Side-chain requirements of a nanobody against a DUF6894 protein

The starting design is a 120-residue nanobody that lies against the strands and neighbouring loops of its target, a DUF6894 domain-containing protein from Alphaproteobacteria. All three of its complementarity-determining regions (CDRs) reach the target, as does part of its framework. The structures and effects described here come from computation, and none has been measured in an experiment.

Target sequence: MPKYFIDVAEGTHFIEDEVGTILPDRESGRQVALQSLSDMIKEDLPTGENQTFIATVRDEQGEESYCAKITLSARSSTPLA

Starting design: QVQLQESGGGLVQPGGSLRLSCAASGSDSFIFRVGWYRQAPGKQREQVATITSGGRERYADSVKGRFTISRDNAKNTVYLQMNSLKPEDTAVYYCNAFYLTPDGNTGNSWGQGTQVTVSS

Predicted structure:
């Protein structure tokens, strides 16, 4: 079964996957990448109003098969009273 | 688009050394990672070495202790110092960059490749 590497970034902070994961196909790689994005946001709650989170899947040959981006756009509202 | 230009390949005897260069240009992108890959005739391309924006280096087991990846941020250039070269190191060497554009999109660029031949 092929090995895939899931790299993640938050803004310019980048974490390369050094180990990789053996998965049956590219669709499994896509699903793991999306799960990694969800986990990253859950563990590291956004602190600003605009943040970008990226996960990318690459194979052992360095070829990218998937890249996902989640963008937070938020603002604080003025209190009513 | 980040554009990559490799140089420094050539013919060298076993035990010799070469230094490959990968110069990046073409945008105000932030480069997350630069990697060197190689492909010998009839074989799949394989990772040789990578360096991240944070300076973390990784090497294939087959080149550890012989090859060194380094970065010169002032020149936007990544180097691969290849020492103690063996015939098995003969391949086309490719540079790869994964980067973030100013508008928040990502990109992945490959160089054209540079031939390294290790032969008597």
């Amino acid at each position: 079964m092929p090995k895939y590497f899931i790299d993640v970034a938050e803004g310019t902070h980048f974490i390369e996957d050094e180990v990789g994961t053996i998965l049956p196909d590219r669709e499994s790689g896509r699903q793991v990448a999306l799960q990694s994005l969800s986990d990253m946001i859950k563990e590291d709650l956004p602190t600003g109003e605009n943040q970008t989170f990226i996960a990318t899947v690459r194979d052992e040959q360095g070829e990218e098969s998937y890249c996902a981006k989640i963008t937070l756009s938020a603002r604080s509202s003025t209190p009513l009273a | 688009q980040v554009q990559l230009q490799e140089s420094g390949g050539g013919l060298v005897q076993p035990g010799g050394s070469l230094r490959l260069s990968c110069a990046a240009s073409g945008s105000d992108s932030f480069i997350f990672r630069v990697g060197w890959y190689r492909q010998a005739p009839g074989k799949q391309r394989e990772q040789v070495a990578t360096i991240t924006s944070g300076g973390r280096e990784r090497y294939a087991d087959s080149v550890k202790g012989r090859f060194t990846i380094s970065r010169d941020n002032a020149k936007n250039t990544v180097y691969l110092q290849m020492n103690s070269l063996k015939p098995e190191d003969t391949a086309v060497y490719y540079c790869n960059a994964f980067y973030l554009t100013p508008d928040g999109n990502t990109g992945n660029s490959w160089g054209q490749g540079t031939q390294v031949t290790v032969s008597s």

Residues are numbered sequentially along each chain, without an antibody numbering scheme. In CDR1, Phe30 and Phe32 lie around target Thr12, while Arg33 pairs with target Asp7 and Glu16. From CDR2, Arg56 and Arg58 reach target Glu18. CDR3 runs across target Phe14, Ile54, Thr56, Cys67 and Lys69, and framework residues Tyr37, Arg45 and Trp110 meet the target loop from Gln61 to Glu63. Each mutant is compared with its parent, the best design at that point.

The Arg58Tyr edit in binder CDR2 gives a far lower predicted affinity. In the parent, this arginine rests against target Glu18 and forms a salt bridge with it, whereas the mutant cannot be placed on the target with confidence. Tyrosine offers bulk and a hydroxyl but no positive charge, which probably suits this acidic loop poorly.

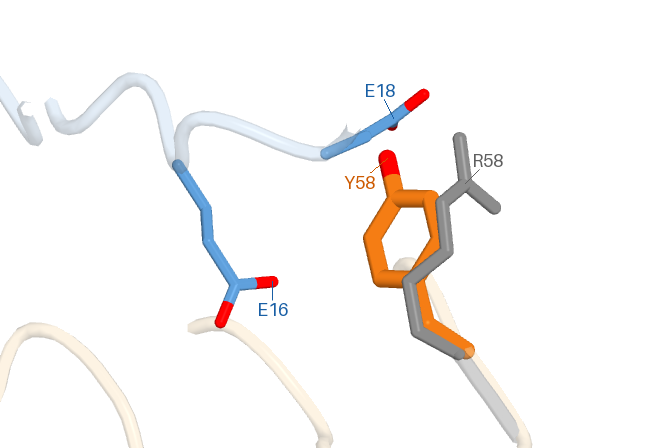
Arg58Tyr laid onto the parent's pose near target Glu16 and Glu18, with the old side chain gray, the new one orange and target residues blue. Each close-up shows one of several predicted models, with close polar atoms joined by dashes; the text follows the consensus of the predictions, so the two can differ.

With Arg58Asn at the same position, the nanobody is expected to be a much weaker binder. No dependable pose remains. Asparagine can donate hydrogen bonds, but it is short and neutral, so polarity alone seems unable to replace the arginine's hold on target Glu18.

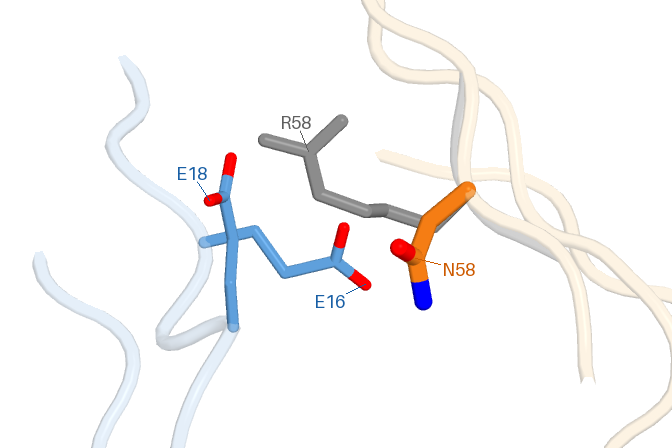
Arg58Asn laid onto the parent's pose, with target Glu16 and Glu18.

Asn105Asp, in CDR3, makes the predicted affinity higher. The asparagine hydrogen-bonds to target Lys69, yet the aspartate hardly reaches that residue. Elsewhere, binder Phe32 gains contact with target Ile54, and binder Gln47 forms a hydrogen bond to target Arg58. A negative charge near the lysine may help even without close contact, although these distant adjustments could also contribute. This mutant becomes the parent.

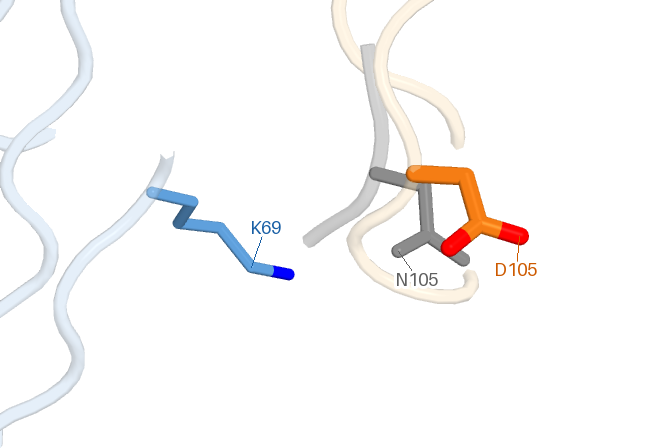
Asn105Asp shown with target Lys69.

Predicted affinity is much lower for Phe98Asn, also in CDR3. The parent's ring covers target Phe14, Thr56 and Cys67, and without it the complex has no reliable model. A small amide presumably leaves this largely nonpolar strand surface uncovered.

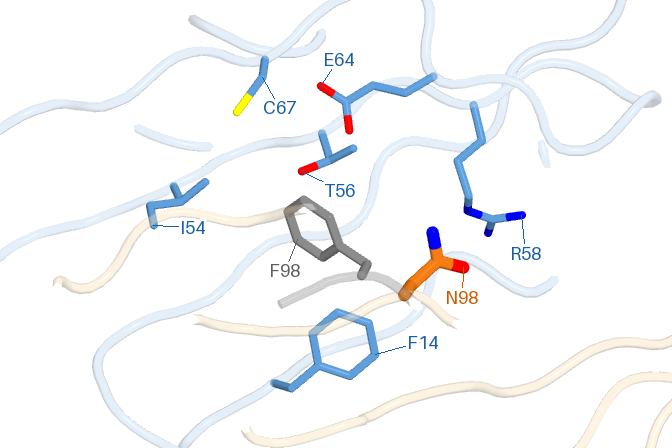
Phe98Asn among target Phe14, Ile54, Thr56 and Cys67.

The CDR1 mutant Arg33Asn is expected to be a far weaker binder. Arg33 forms a salt bridge with target Asp7 and lies along Phe14 and Glu16, despite the nearby positive charge of target Arg58. The mutant's placement is uncertain, plausibly because asparagine lacks both the charge to complement the acids and the length to lie across the ring.

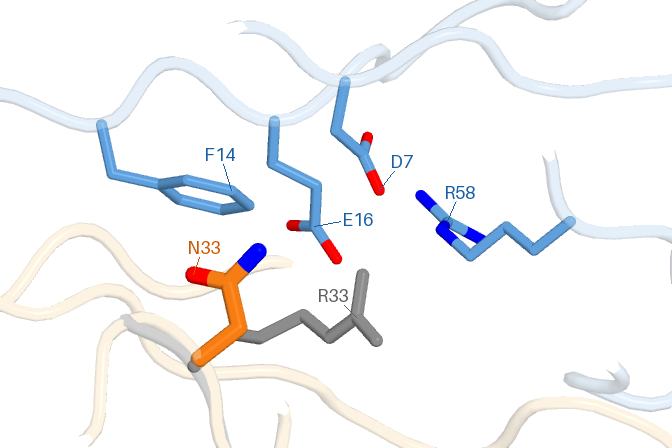
Arg33Asn laid onto the parent's pose, with target Asp7, Phe14, Glu16 and Arg58.

For Thr50Ser in CDR2, predicted affinity is higher. Threonine both hydrogen-bonds to target Glu16 and presses against it, while serine, lacking the methyl group, keeps only the hydrogen bond. The hydroxyl therefore still suits the carboxylate, but the contacts do not explain the gain. The edit is carried forward alongside Asn105Asp.

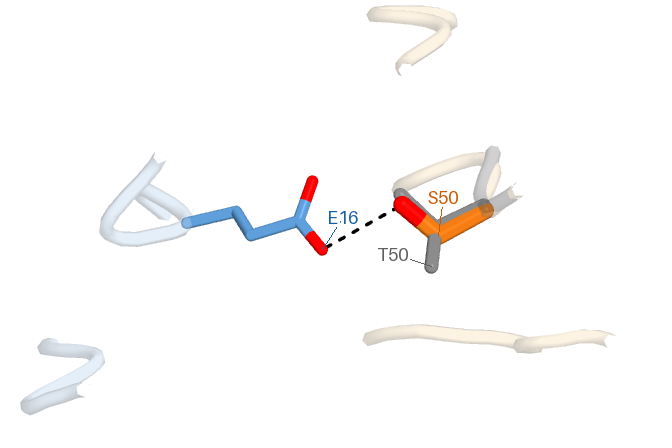
Thr50Ser beside target Glu16.

Phe32Met in CDR1 leaves the predicted affinity far lower. The phenylalanine sits against target Ala9, Thr12, Phe14 and Ile54, but the methionine mutant finds no convincing pose. Since both side chains are hydrophobic, the broad, rigid shape of the ring is probably what this patch favors.

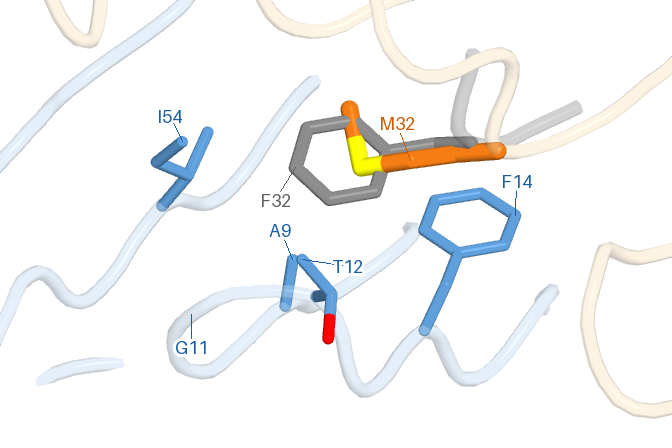
Phe32Met with target Ala9, Thr12, Phe14 and Ile54.

A much weaker binder is expected from Phe98Ser. In the current parent, the ring touches target Ile54 as well as Phe14, Thr56 and Cys67. Serine is too small to span that surface and, as with asparagine, the position of the nanobody becomes unreliable.

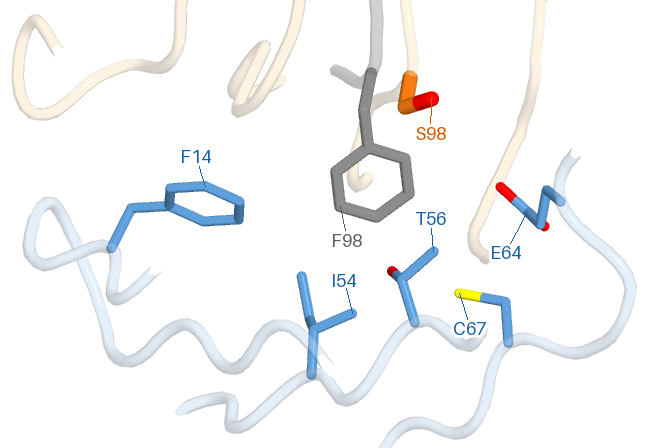
Phe98Ser facing target Phe14, Ile54, Thr56 and Cys67.

The Arg58Trp mutant has a far lower predicted affinity. Here the parent's arginine lies against target Glu18 and hydrogen-bonds to its backbone, while tryptophan yields no trustworthy arrangement. Together with the tyrosine and asparagine mutants, this suggests that the loop favors a long, flexible, positively charged donor over neutral groups of any size tried.

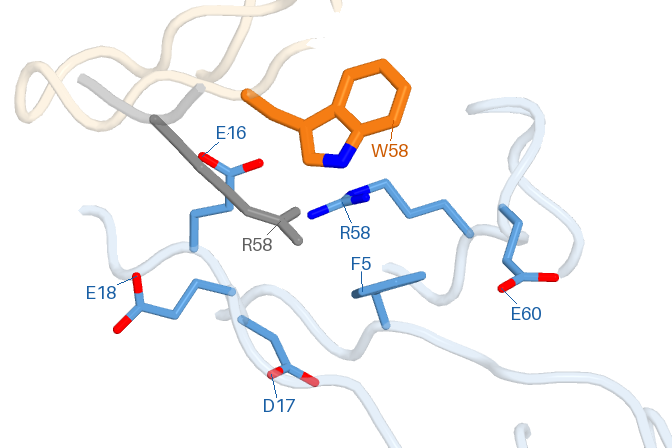
Arg58Trp near target Glu16, Asp17 and Glu18.

Phe98Arg is expected to make the nanobody a much weaker binder. The ring's packing against target Phe14, Ile54, Thr56 and Cys67 again gives way to an uncertain pose. Arginine is large, so size alone appears insufficient. All three replacements trade a flat, nonpolar face for a polar group, the likely common cause.

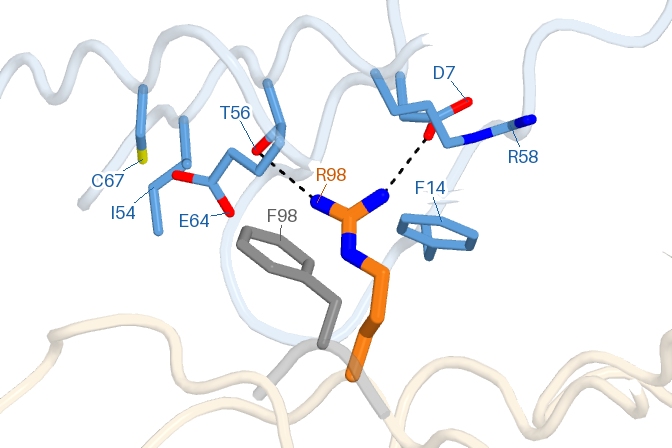
Phe98Arg with target Phe14, Ile54, Thr56, Arg58 and Cys67.

With Phe32Gln, predicted affinity is lower. Glutamine keeps contact with target Phe14 but gives up Ala9, Thr12 and Ile54. Binder Phe98 also leaves target Phe14, Ile54 and Cys67 for target Arg58, and new contacts from binder Asp105 to target Lys69 and binder Trp110 to target Glu63 do not compensate. The ring at position 32 may thus help to seat Phe98, although it is unclear why glutamine costs less than methionine.

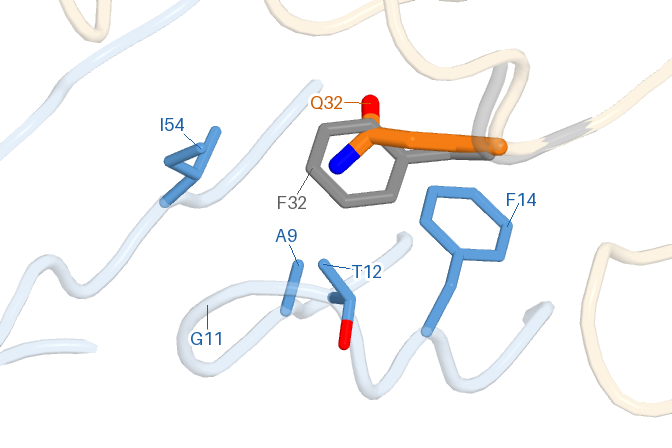
Phe32Gln with target Ala9, Thr12, Phe14 and Ile54.

Asn108Arg in CDR3 leaves predicted affinity essentially unchanged. Asparagine simply rests on target Glu64, and arginine adds a salt bridge to it and a hydrogen bond to target Thr56. The cost of desolvating and ordering a long charged side chain may cancel these gains. The parent is retained.

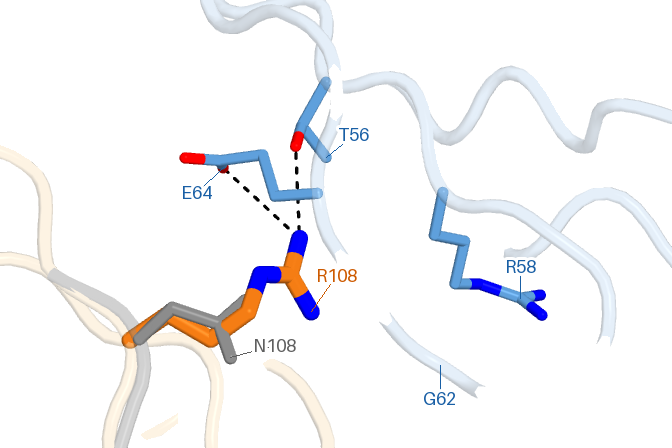
Asn108Arg with target Thr56 and Glu64.

The CDR3 edit Gly104Pro gives what is expected to be a far weaker binder. The backbone hydrogen bond to target Lys69 survives, and proline adds contact with target Thr52. Elsewhere, binder Arg33 pairs with target Asp7 and binder Leu100 meets target Gly11. However, binder Gln47, Ser50 and Thr106 lose their links to target Arg58, Glu16 and Cys67, respectively. Proline restricts a backbone that glycine leaves free, and it probably shifts the fit well beyond its own position.

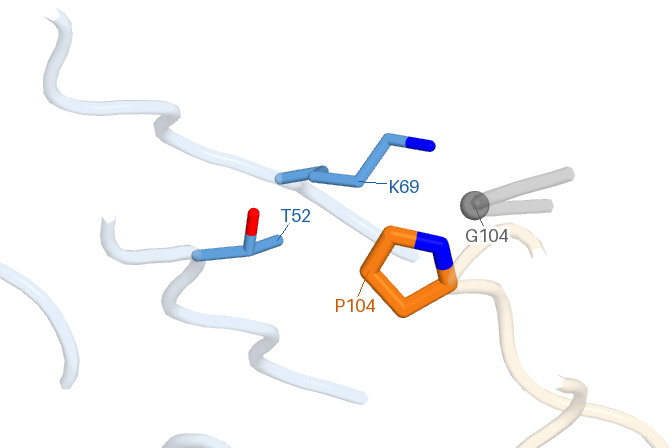
Gly104Pro with target Thr52 and Lys69.

Predicted affinity is much lower after Ser53Met in CDR2. Serine only brushes target Thr12 and Phe14, and methionine only brushes Thr12. Such marginal contacts do not account for the size of the loss, though a larger side chain might disturb the binder's own loops.

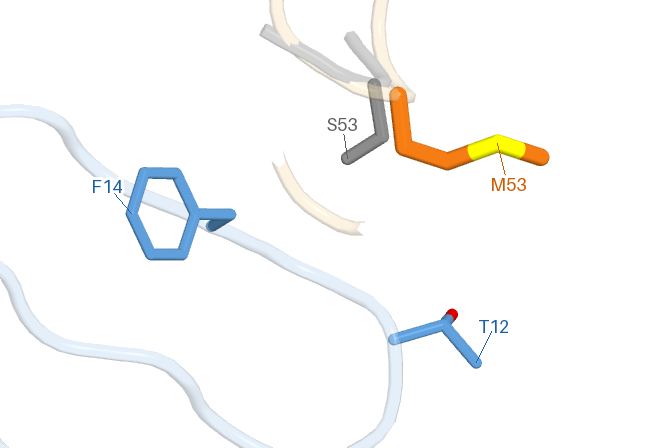
Ser53Met near target Thr12 and Phe14.

The Thr106Pro mutant, altered in CDR3, is expected to be a stronger binder. Proline lies on target Ile54 and Cys67 just as threonine does. Its neighbour Asp105 now forms a salt bridge with target Lys69, while binder Phe32 loses contact with Ile54. The nonpolar ring suits this surface and may hold the loop in a shape that presents the aspartate to the lysine. This mutant becomes the parent, retaining Thr50Ser and Asn105Asp.

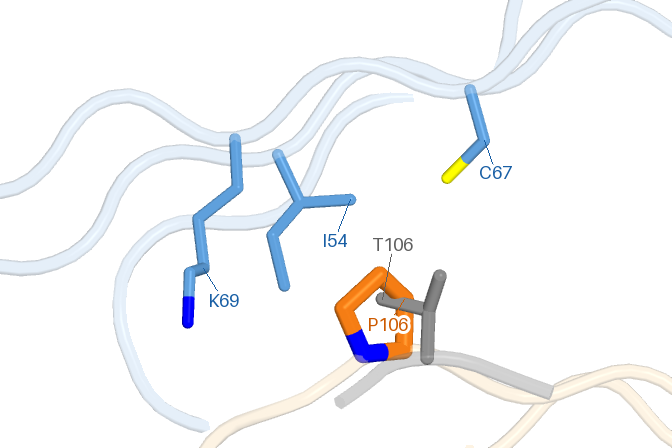
Thr106Pro with target Ile54, Cys67 and Lys69.

Ser50Val makes no appreciable difference to predicted affinity. Valine cannot keep the hydrogen bond to target Glu16 and scarcely contacts it. Binder Arg58 gives up its backbone bond to target Glu18 and pairs with Glu16, and binder Pro106 reaches target Lys69. Meanwhile, binder Gln47 releases target Arg58 and binder Phe98 leaves target Ile54. These exchanges appear to balance, implying that the hydroxyl is dispensable. Serine stays in the parent.

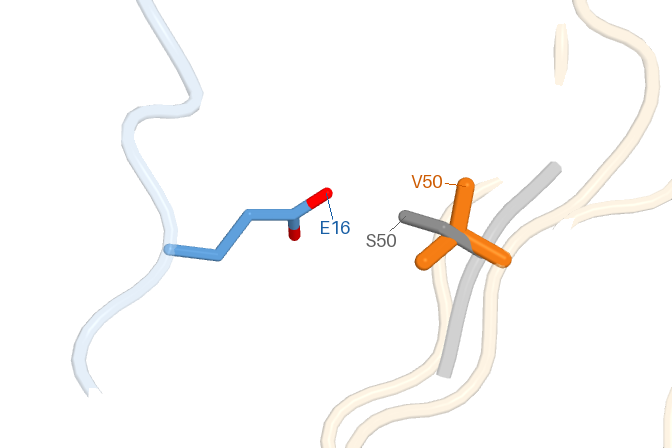
Ser50Val beside target Glu16.

For Arg33Gln, a weaker binder is expected. Glutamine still lies on target Phe14 and Glu16, but a hydrogen bond replaces the parent's salt bridge to Glu16. Binder Phe32 regains target Ile54, whereas binder Arg45, Gln47 and Thr52 lose packing or bonding with target Gln61, Arg58 and Glu16, respectively. The penalty is milder than with asparagine in an earlier parent, suggesting that length preserves some of the fit and that charge adds to it.

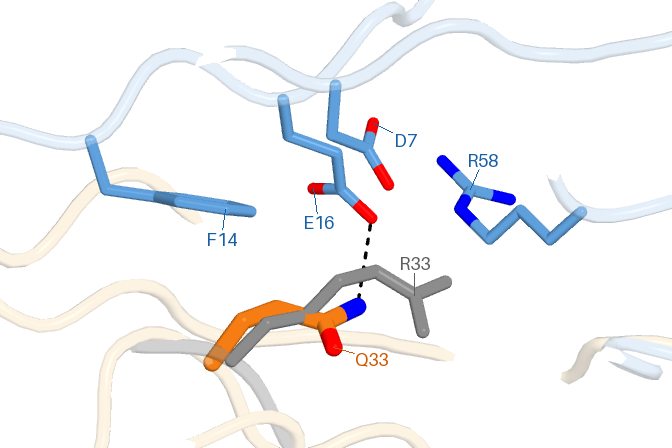
Arg33Gln with target Asp7, Phe14, Glu16 and Arg58.

Predicted affinity stays about the same with Phe30Leu in CDR1. Leucine rests on target Thr12 as phenylalanine does, so this limited contact apparently needs no aromatic ring. The edit is not carried forward.

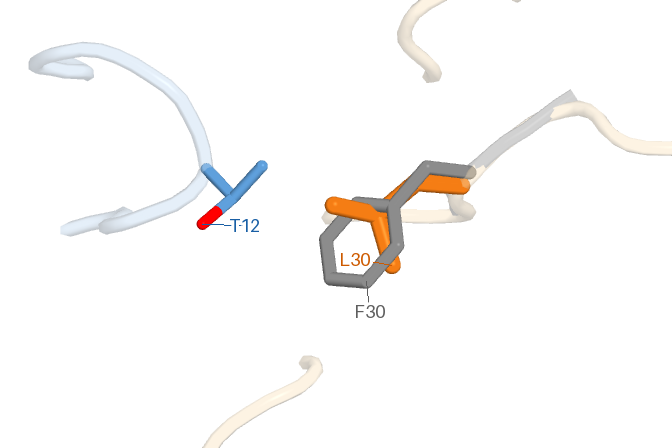
Phe30Leu against target Thr12.

Phe30Ile has little effect on predicted affinity. Isoleucine also maintains the contact with target Thr12, and binder Gln44 parts from target Gln61 at no evident cost. The position seems to accept hydrophobic side chains of varied shape, and the parent keeps its phenylalanine.

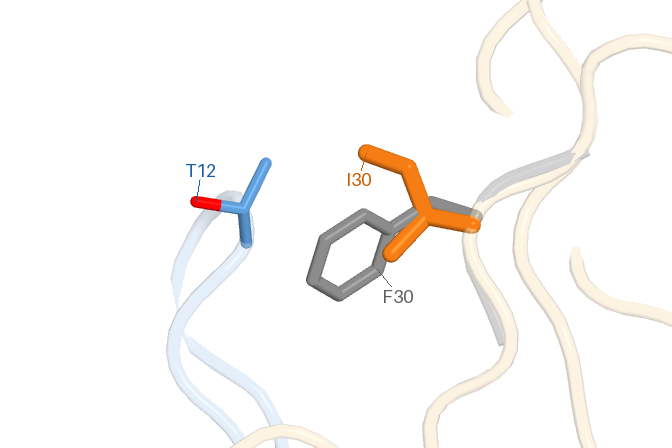
Phe30Ile against target Thr12.

The best design overall combines Thr50Ser, Asn105Asp and Thr106Pro. Its interface is modelled with confidence, and its predicted affinity is far higher than that of the starting design.

Final design: QVQLQESGGGLVQPGGSLRLSCAASGSDSFIFRVGWYRQAPGKQREQVASITSGGRERYADSVKGRFTISRDNAKNTVYLQMNSLKPEDTAVYYCNAFYLTPDGDPGNSWGQGTQVTVSS

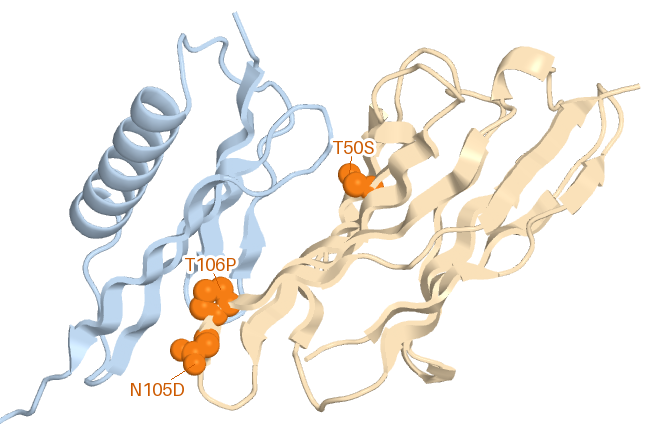
The final complex, with the target pale blue, the binder pale orange and side chains that differ from the start as orange spheres.

Against this target, the predictions favor aromatic rings at binder positions 32 and 98, covering the surface formed by target Ala9, Thr12, Phe14, Ile54, Thr56 and Cys67. They also favor arginines at binder positions 33 and 58, facing the acidic stretch of target Asp7, Glu16 and Glu18. These positions appear to carry the interface, since every replacement tried lowers predicted affinity. In CDR3, the preferred arrangement is a flexible glycine at 104, an aspartate at 105 toward target Lys69, and a proline at 106 over target Ile54 and Cys67. The framework contacts with the target loop around Gln61 persist in the final design, but are not tested directly.

There is more latitude at binder position 30, where leucine and isoleucine match phenylalanine, and at 50, where serine is preferred to threonine and valine does about as well as serine. An extra salt bridge from position 108 brings no predicted benefit. The changes to avoid are polar or flexible substitutes for the rings at 32 and 98, neutral residues at 33 and 58, proline at 104, and a bulky side chain such as methionine at 53.